# Mutating a minibinder against a Bacteroidales Fic family protein

The target is a Fic family protein from Bacteroidales, or possibly one domain of it.

Target sequence: MKLILAIGVVEMSVKEMLTALELKERKSFISLYLNPAINEGYVSMLYSDSPRHPHQKYLLTIKGLAVYNEFKEMEK

Starting binder: PAPEVLDQINYIVDSVKGMFGLSDDDAQIVKNKLIDLAEGKATPKDTFVETGEFLESKDPKNKRGIQAFKKLFMKLQKVIRENQ

This is the structural model for those sequences.
């Protein structure tokens, strides 16, 4: 949930996501937050054909963007 | 719809037509969905998901195009609210 709000409508590297969430541990972030969000279909890689791309970015899927919109509507 | 809302709808349609290589017929499908939203005939969530899936079917790897569409869609929602 917090990862969806942190990414929103932009593309982010792992470093950028760590900064936005105020997290320091890259490995635990990937296993506990990022991989589950990808596996559940909320987040995807920008370069999906190259998972180890040196400039990999992550962004919300249509499913993730729909959930993000619901959270923004609740803030009103 | 108010002129400001229709202007934003047309801008979105022209933008996604370019980003996803839509035919004139496909661009009109997108326009009709956004008009339905502006007329209160469809919810924002349903409109975004249906239009997003339609665009994705035309260019499945264009993840940046979907994100750009979301940004434009949020602007349209704001313009609709301001003209109610």
């Amino acid at each position: 949930m917090k990862l969806i709000l942190a990414i929103g409508v932009v593309e982010m590297s792992v470093k950028e996501m760590l900064t936005a969430l105020e997290l320091k541990e890259r490995k635990s972030f990937i296993s506990l937050y990022l991989n589950p969000a990808i596996n559940e279909g909320y987040v995807s890689m920008l370069y999906s054909d190259s998972p180890r791309h040196p400039h990999q970015k992550y962004l919300l899927t249509i499913k993730g963007l729909a959930v993000y919109n619901e959270f923004k509507e609740m803030e009103k | 719809p108010a002129p400001e809302v229709l202007d934003q709808i047309n801008y979105i349609v022209d933008s996604v037509k370019g980003m996803f290589g839509l035919s004139d017929d496909d661009a009109q499908i997108v326009k009709n969905k956004l008009i339905d939203l502006a007329e209160g005939k469809a919810t924002p969530k349903d409109t975004f998901v249906e239009t997003g899936e339609f665009l994705e079917s035309k260019d499945p790897k264009n993840k940046r195009g979907i994100q750009a569409f979301k940004k434009l869609f949020m602007k349209l929602q704001k313009v609709i609210r301001e003209n109610q």

All structures and outcomes here are computed, with each design judged on its predicted interface and not by experiment.

## Phenylalanine 48 to serine

Can a small polar residue replace Phe48, in the binder's third helix? The design scores far below the starting binder. Phe48 rests against the target's Ile62 and Leu65, a hydrophobic patch on a helix. With serine, the model cannot place the binder reliably, probably because so small a side chain leaves that patch uncovered.

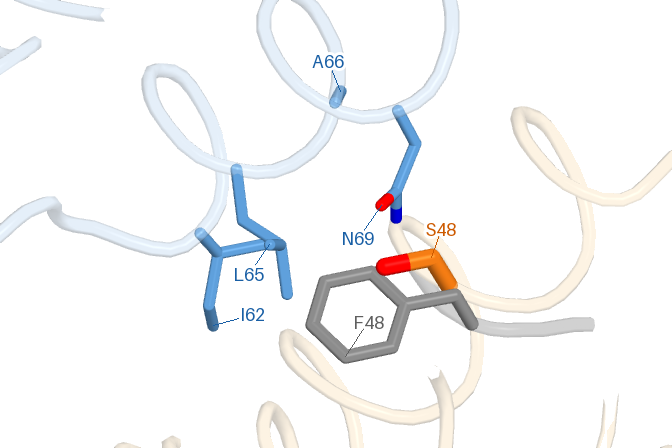
Phenylalanine 48 (gray) to serine (orange), with target residues Ile62, Leu65, Ala66 and Asn69 in blue. Only one of the repeated predictions is pictured each time, with dashes for its possible hydrogen bonds; only those that persist from model to model count as bonds in the text.

## Phenylalanine 48 to methionine

What about methionine, which is also hydrophobic? It too ranks far lower than the start, and no dependable binding arrangement emerges. A flexible chain apparently cannot reproduce the fit of a flat, rigid ring against the target's Ile62 and Leu65.

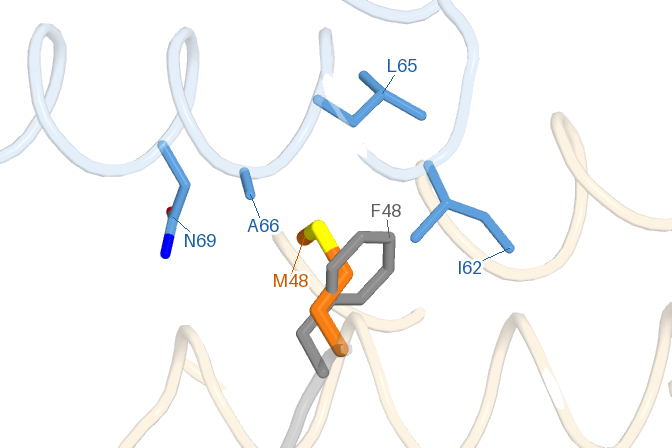
Phenylalanine 48 to methionine, with the target's Ile62, Leu65, Ala66 and Asn69.

## Phenylalanine 48 to histidine

How does histidine's ring fare here? This design comes out far behind the start in the prediction, and its position on the target is uncertain. Histidine is smaller and more polar than phenylalanine, which likely makes it a poor partner for the target's Ile62 and Leu65.

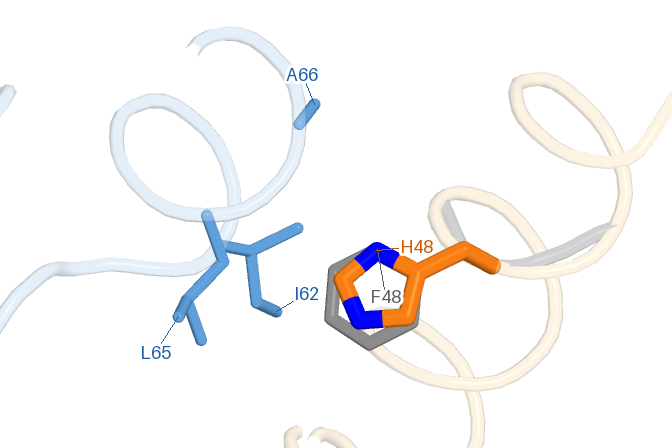
Phenylalanine 48 to histidine, overlaid on the earlier design's pose beside the target's Ile62, Leu65 and Ala66.

## Glutamate 56 to glutamine

What happens when Glu56, further along the binder's third helix, becomes neutral glutamine? The design ranks higher than the start and becomes the current lead.

Both side chains lie against the target's Ile62, so the benefit may come from removing a negative charge beside that hydrophobic residue. Elsewhere, binder Lys63 gains hydrogen bonds to the target's Ser48 and Met45 backbone. Binder Lys70 lets go of target Asn69 and hydrogen bonds to the Leu65 backbone instead.

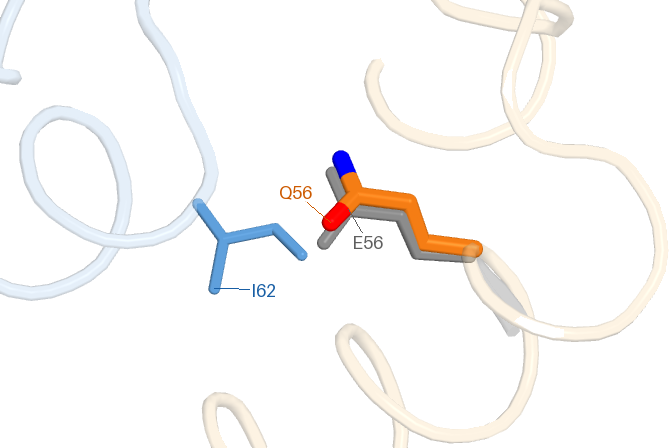
Glutamate 56 to glutamine, next to the target's Ile62.

## Lysine 70 to tyrosine

With Gln56 in place, how does tyrosine do at position 70, in the binder's fourth helix? It scores above the current lead, and the mutation is carried forward.

Lys70 touches the target's Val9 and Leu65 and hydrogen bonds to the Leu65 backbone. Tyrosine gives up that bond but keeps both neighbors, extends to Tyr68 and Asn69, and hydrogen bonds to Asn69. Binder Met74 also meets Asn69. Engaging that residue without lysine's positive charge may be what helps.

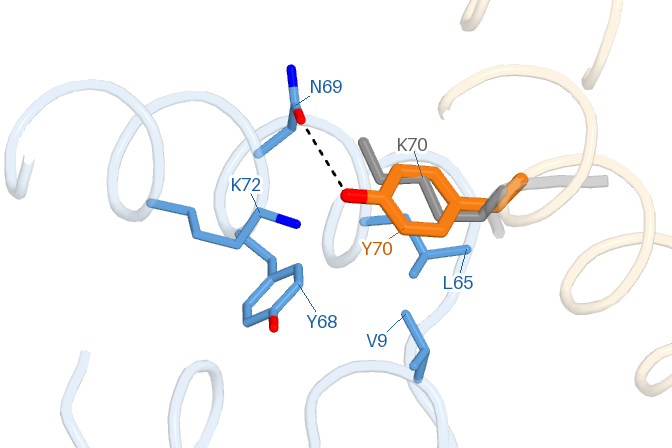
Lysine 70 to tyrosine, among the target's Val9, Leu65, Tyr68 and Asn69.

## Tyrosine 70 to aspartate

What if the new tyrosine becomes a short, acidic aspartate? The ranking is about the same, so Tyr70 stays. Aspartate loses the target's Val9 and Tyr68 but retains Leu65 and the hydrogen bond to Asn69, while binder Arg81 gains a salt bridge to target Glu73. The ring may matter less than the hydrogen bond, or the new bridge may compensate.

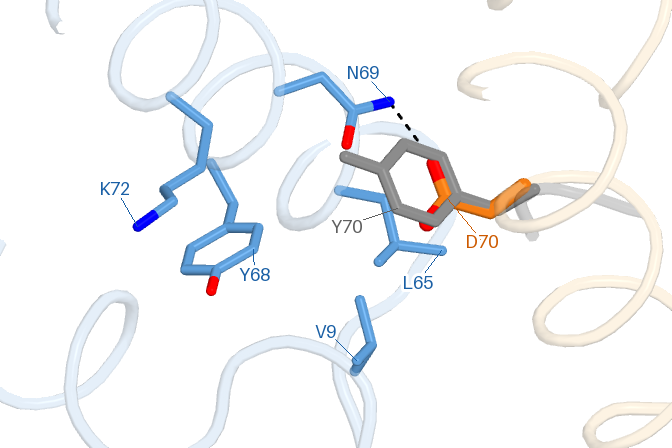
Tyrosine 70 to aspartate, with the target's Val9, Leu65, Tyr68 and Asn69.

## Glutamine 77 to leucine

Does leucine at binder position 77 make a difference? The design scores about level with the current lead and is not kept. Gln77 only grazes the target's Asn69, and leucine finds no lasting partner, so there seems little to gain or lose.

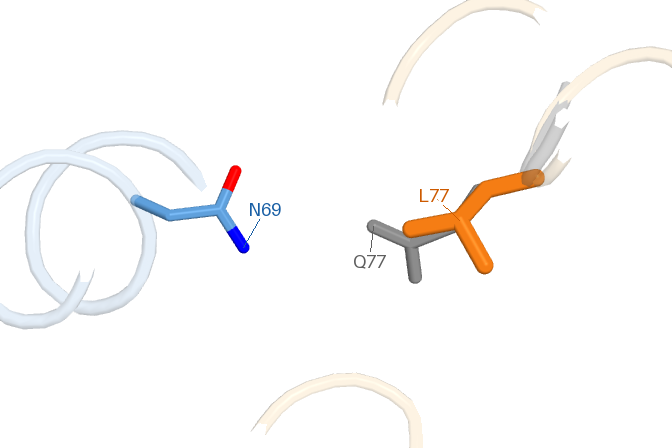
Glutamine 77 to leucine, near the target's Asn69.

## Glycine 52 to aspartate

What does aspartate do in place of Gly52, in the binder's third helix? By the model, this design is far less likely to bind than the current lead. Gly52 just brushes the target's Ile62, and the mutant has no reliable placement. An added side chain probably crowds Ile62 while pushing a charge against it.

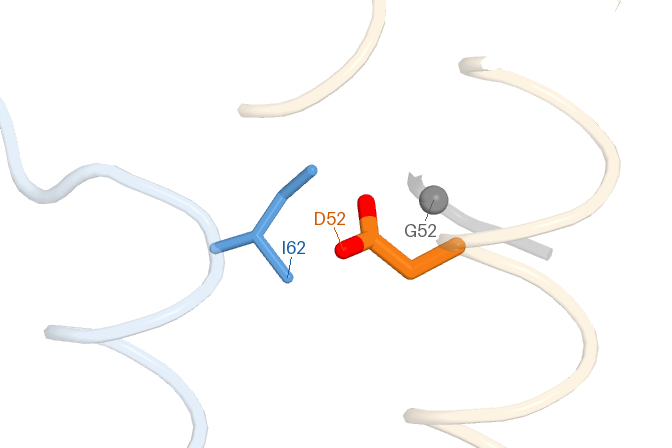
Glycine 52 to aspartate, beside the target's Ile62.

## Arginine 64 to asparagine

How does asparagine compare with the binder's Arg64? It ranks far lower. Arginine lies along the target's Leu46 and Glu11, both in loops, and forms a salt bridge with Glu11. Short, neutral asparagine hardly reaches Glu11, and binder Gln67 also loses its close fit against target Val9 and Val10. Arginine's length and charge likely secure this side of the interface.

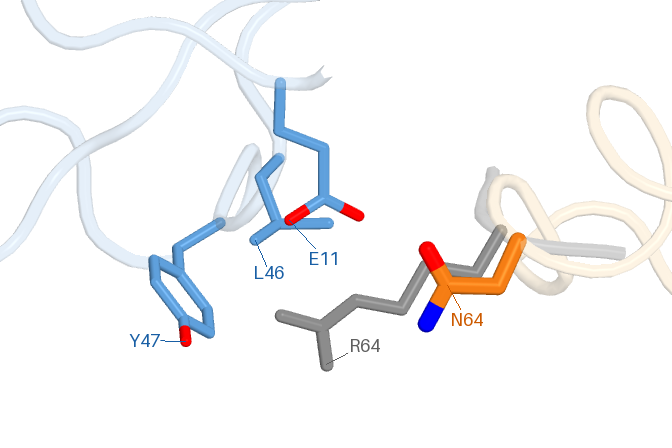
Arginine 64 to asparagine, with the target's Glu11, Leu46 and Tyr47.

## Isoleucine 66 to leucine

What follows from exchanging the binder's Ile66 for its isomer, leucine? The design comes out behind the current lead in the prediction. Either residue contacts the target's Ile62, but with leucine, binder Gln56 no longer does. The different branching may disturb how neighboring side chains fit around Ile62.

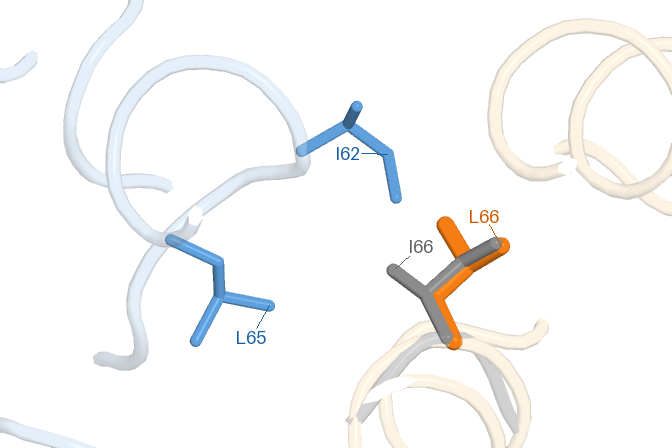
Isoleucine 66 to leucine, with the target's Ile62 and Leu65.

## Glutamine 56 to valine

Does valine suit binder position 56? The result is roughly a tie, and Gln56 remains. The shorter valine scarcely reaches the target's Ile62, which gains binder Glu53 as a neighbor and loses Val49. These shifts may cancel out, and valine, like glutamine, carries no negative charge.

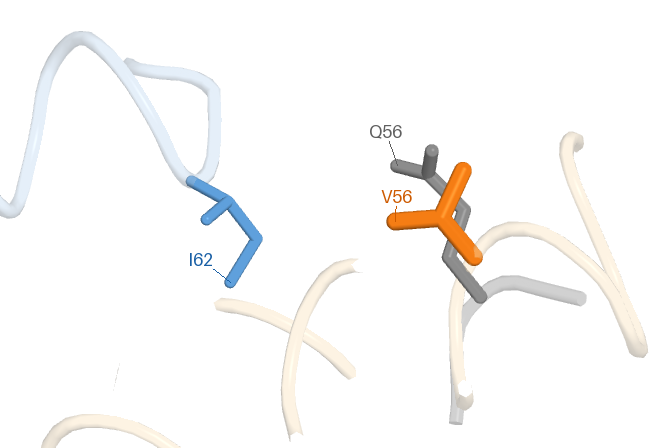
Glutamine 56 to valine, near the target's Ile62.

## Phenylalanine 48 to asparagine

Can asparagine stand in for the binder's Phe48? This design scores far below the current lead. The contacts with the target's Ile62 and Leu65 disappear, and asparagine makes no consistent ones of its own. A small polar amide seems unable to cover that hydrophobic surface.

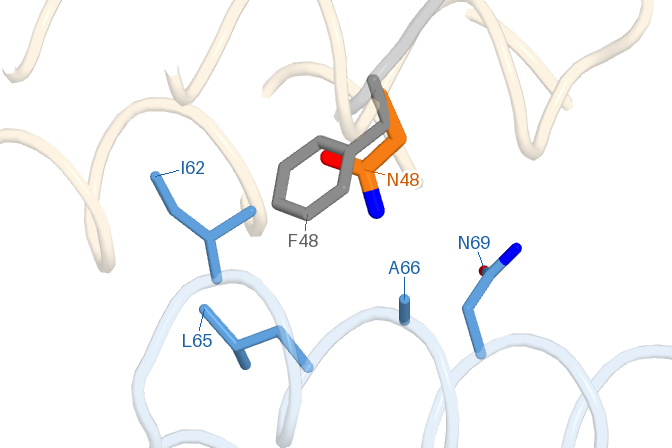
Phenylalanine 48 to asparagine, with the target's Ile62, Leu65, Ala66 and Asn69.

## Lysine 63 to valine

What happens when the binder's Lys63 becomes valine? The ranking hardly moves, and the current lead is unchanged. Valine cannot make lysine's hydrogen bond to the target's Met45 backbone, but it still sits against Leu46 and Leu59. That bond appears dispensable.

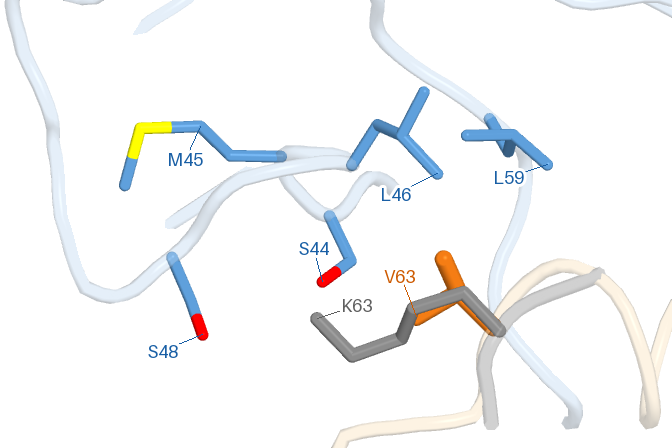
Lysine 63 to valine, with the target's Met45, Leu46 and Leu59.

## Phenylalanine 48 to lysine

How does a long, charged lysine fare at binder position 48? It falls far behind the current lead in the prediction. The model finds no convincing complex, plausibly because a flexible chain with a charged tip replaces the ring that covers the target's Ile62 and Leu65.

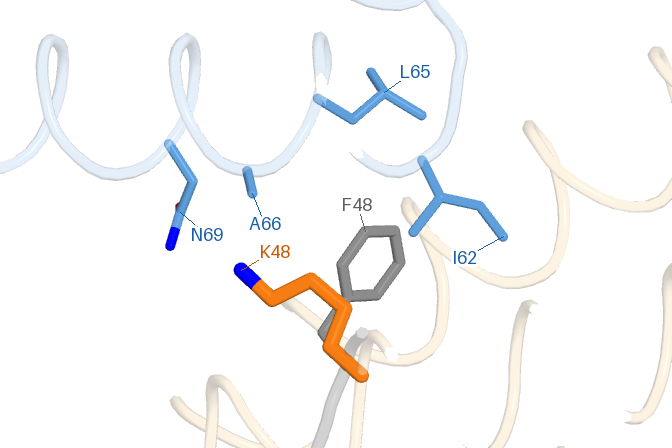
Phenylalanine 48 to lysine, with the target's Ile62, Leu65, Ala66 and Asn69.

## Isoleucine 66 to methionine

And methionine in place of the binder's Ile66? The two rank about equally, so isoleucine stays. Methionine keeps the contact with the target's Ile62 and, unlike leucine, lets binder Gln56 keep its own. An unbranched chain may adapt to this space more easily than leucine does.

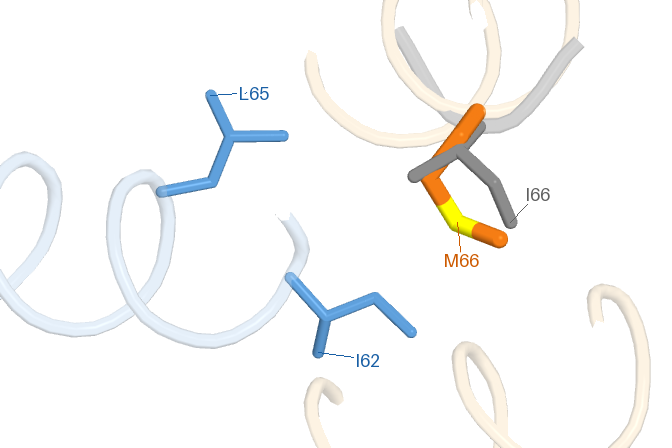
Isoleucine 66 to methionine, beside the target's Ile62 and Leu65.

## Lysine 63 to glutamate

What does reversing the charge at binder position 63 do? The design scores on a par with the current lead and is not adopted. Glutamate loses the target's Leu46 and the bond to the Met45 backbone, keeps Leu59 and picks up Ser44. Charge seems to matter little here.

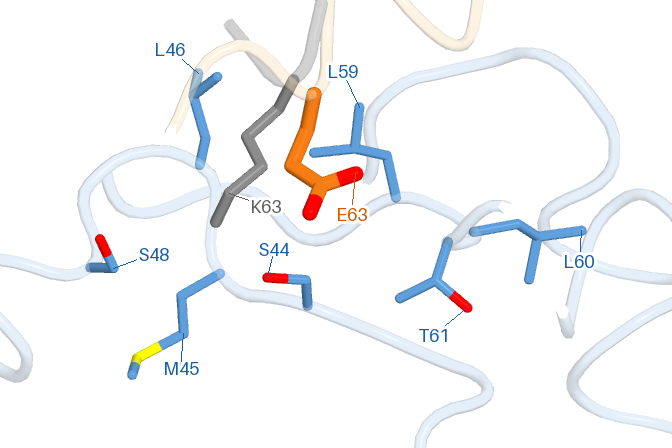
Lysine 63 to glutamate, with the target's Ser44, Met45, Leu46 and Leu59.

## Glutamine 56 to arginine

How does positively charged arginine do at binder position 56? It comes out ahead in the prediction, making this design the current lead.

Arginine leans on the target's Ile62 as glutamine does. Binder Glu53 now joins it there, and binder Lys63 regains its hydrogen bond to target Ser48, although binder Arg81 comes near the like-charged target Lys76. Glutamate, the neutral residues and arginine rank in rising order, which suggests a preference for positive charge. No salt bridge from Arg56 appears to explain it.

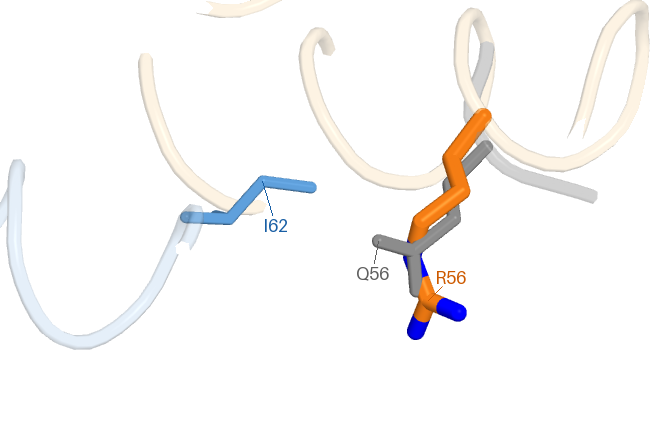
Glutamine 56 to arginine, next to the target's Ile62.

## Phenylalanine 48 to tyrosine

What if the binder's Phe48 gains a hydroxyl group, becoming tyrosine? The model rates this design far less likely to bind than the current lead. Phe48 touches the target's Ile62, Leu65 and Ala66, whereas tyrosine keeps only Ile62. Binder Gln67 also loses target Val10, and binder Tyr70 loses target Tyr68. The hydroxyl probably fits poorly and shifts the interface around it.

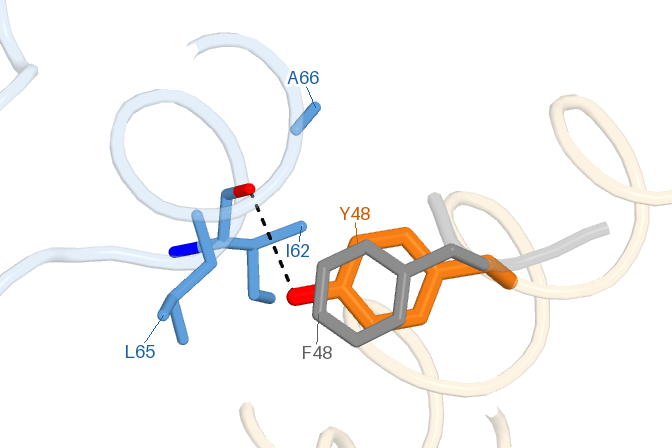
Phenylalanine 48 to tyrosine, with the target's Ile62, Leu65 and Ala66.

## The final design: glutamate 56 to arginine and lysine 70 to tyrosine

The best design carries Arg56, reached by way of glutamine, and Tyr70. It ranks far higher than the start, and its interface is predicted with confidence.

Final binder: PAPEVLDQINYIVDSVKGMFGLSDDDAQIVKNKLIDLAEGKATPKDTFVETGEFLRSKDPKNKRGIQAFYKLFMKLQKVIRENQ

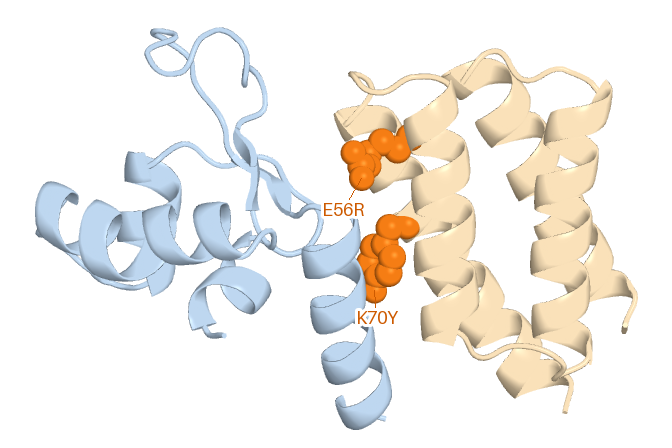
The final complex, with the target pale blue, the binder pale orange and its Arg56 and Tyr70 side chains as orange spheres.

## What this target wants from a binder

Above all, the predictions favor a close hydrophobic fit over the target's Ile62 and Leu65. That means phenylalanine at binder position 48, where every replacement tried, even tyrosine, ranks far lower. Nearby, they favor glycine over aspartate at 52, and isoleucine or methionine over leucine at 66. The other apparent anchor is binder Arg64, whose long, positive side chain reaches the target's Glu11 and Leu46.

The predicted gains come at binder positions 56 and 70. Arginine does best at 56, followed by neutral side chains. At 70, tyrosine outranks lysine, and aspartate, which also hydrogen bonds to the target's Asn69, does about as well as tyrosine. Positions 63 and 77 tolerate the mutations tried. The main things to avoid, by the model, are altering Phe48, placing an acid at 52 or 56, and trading Arg64 for a short neutral residue.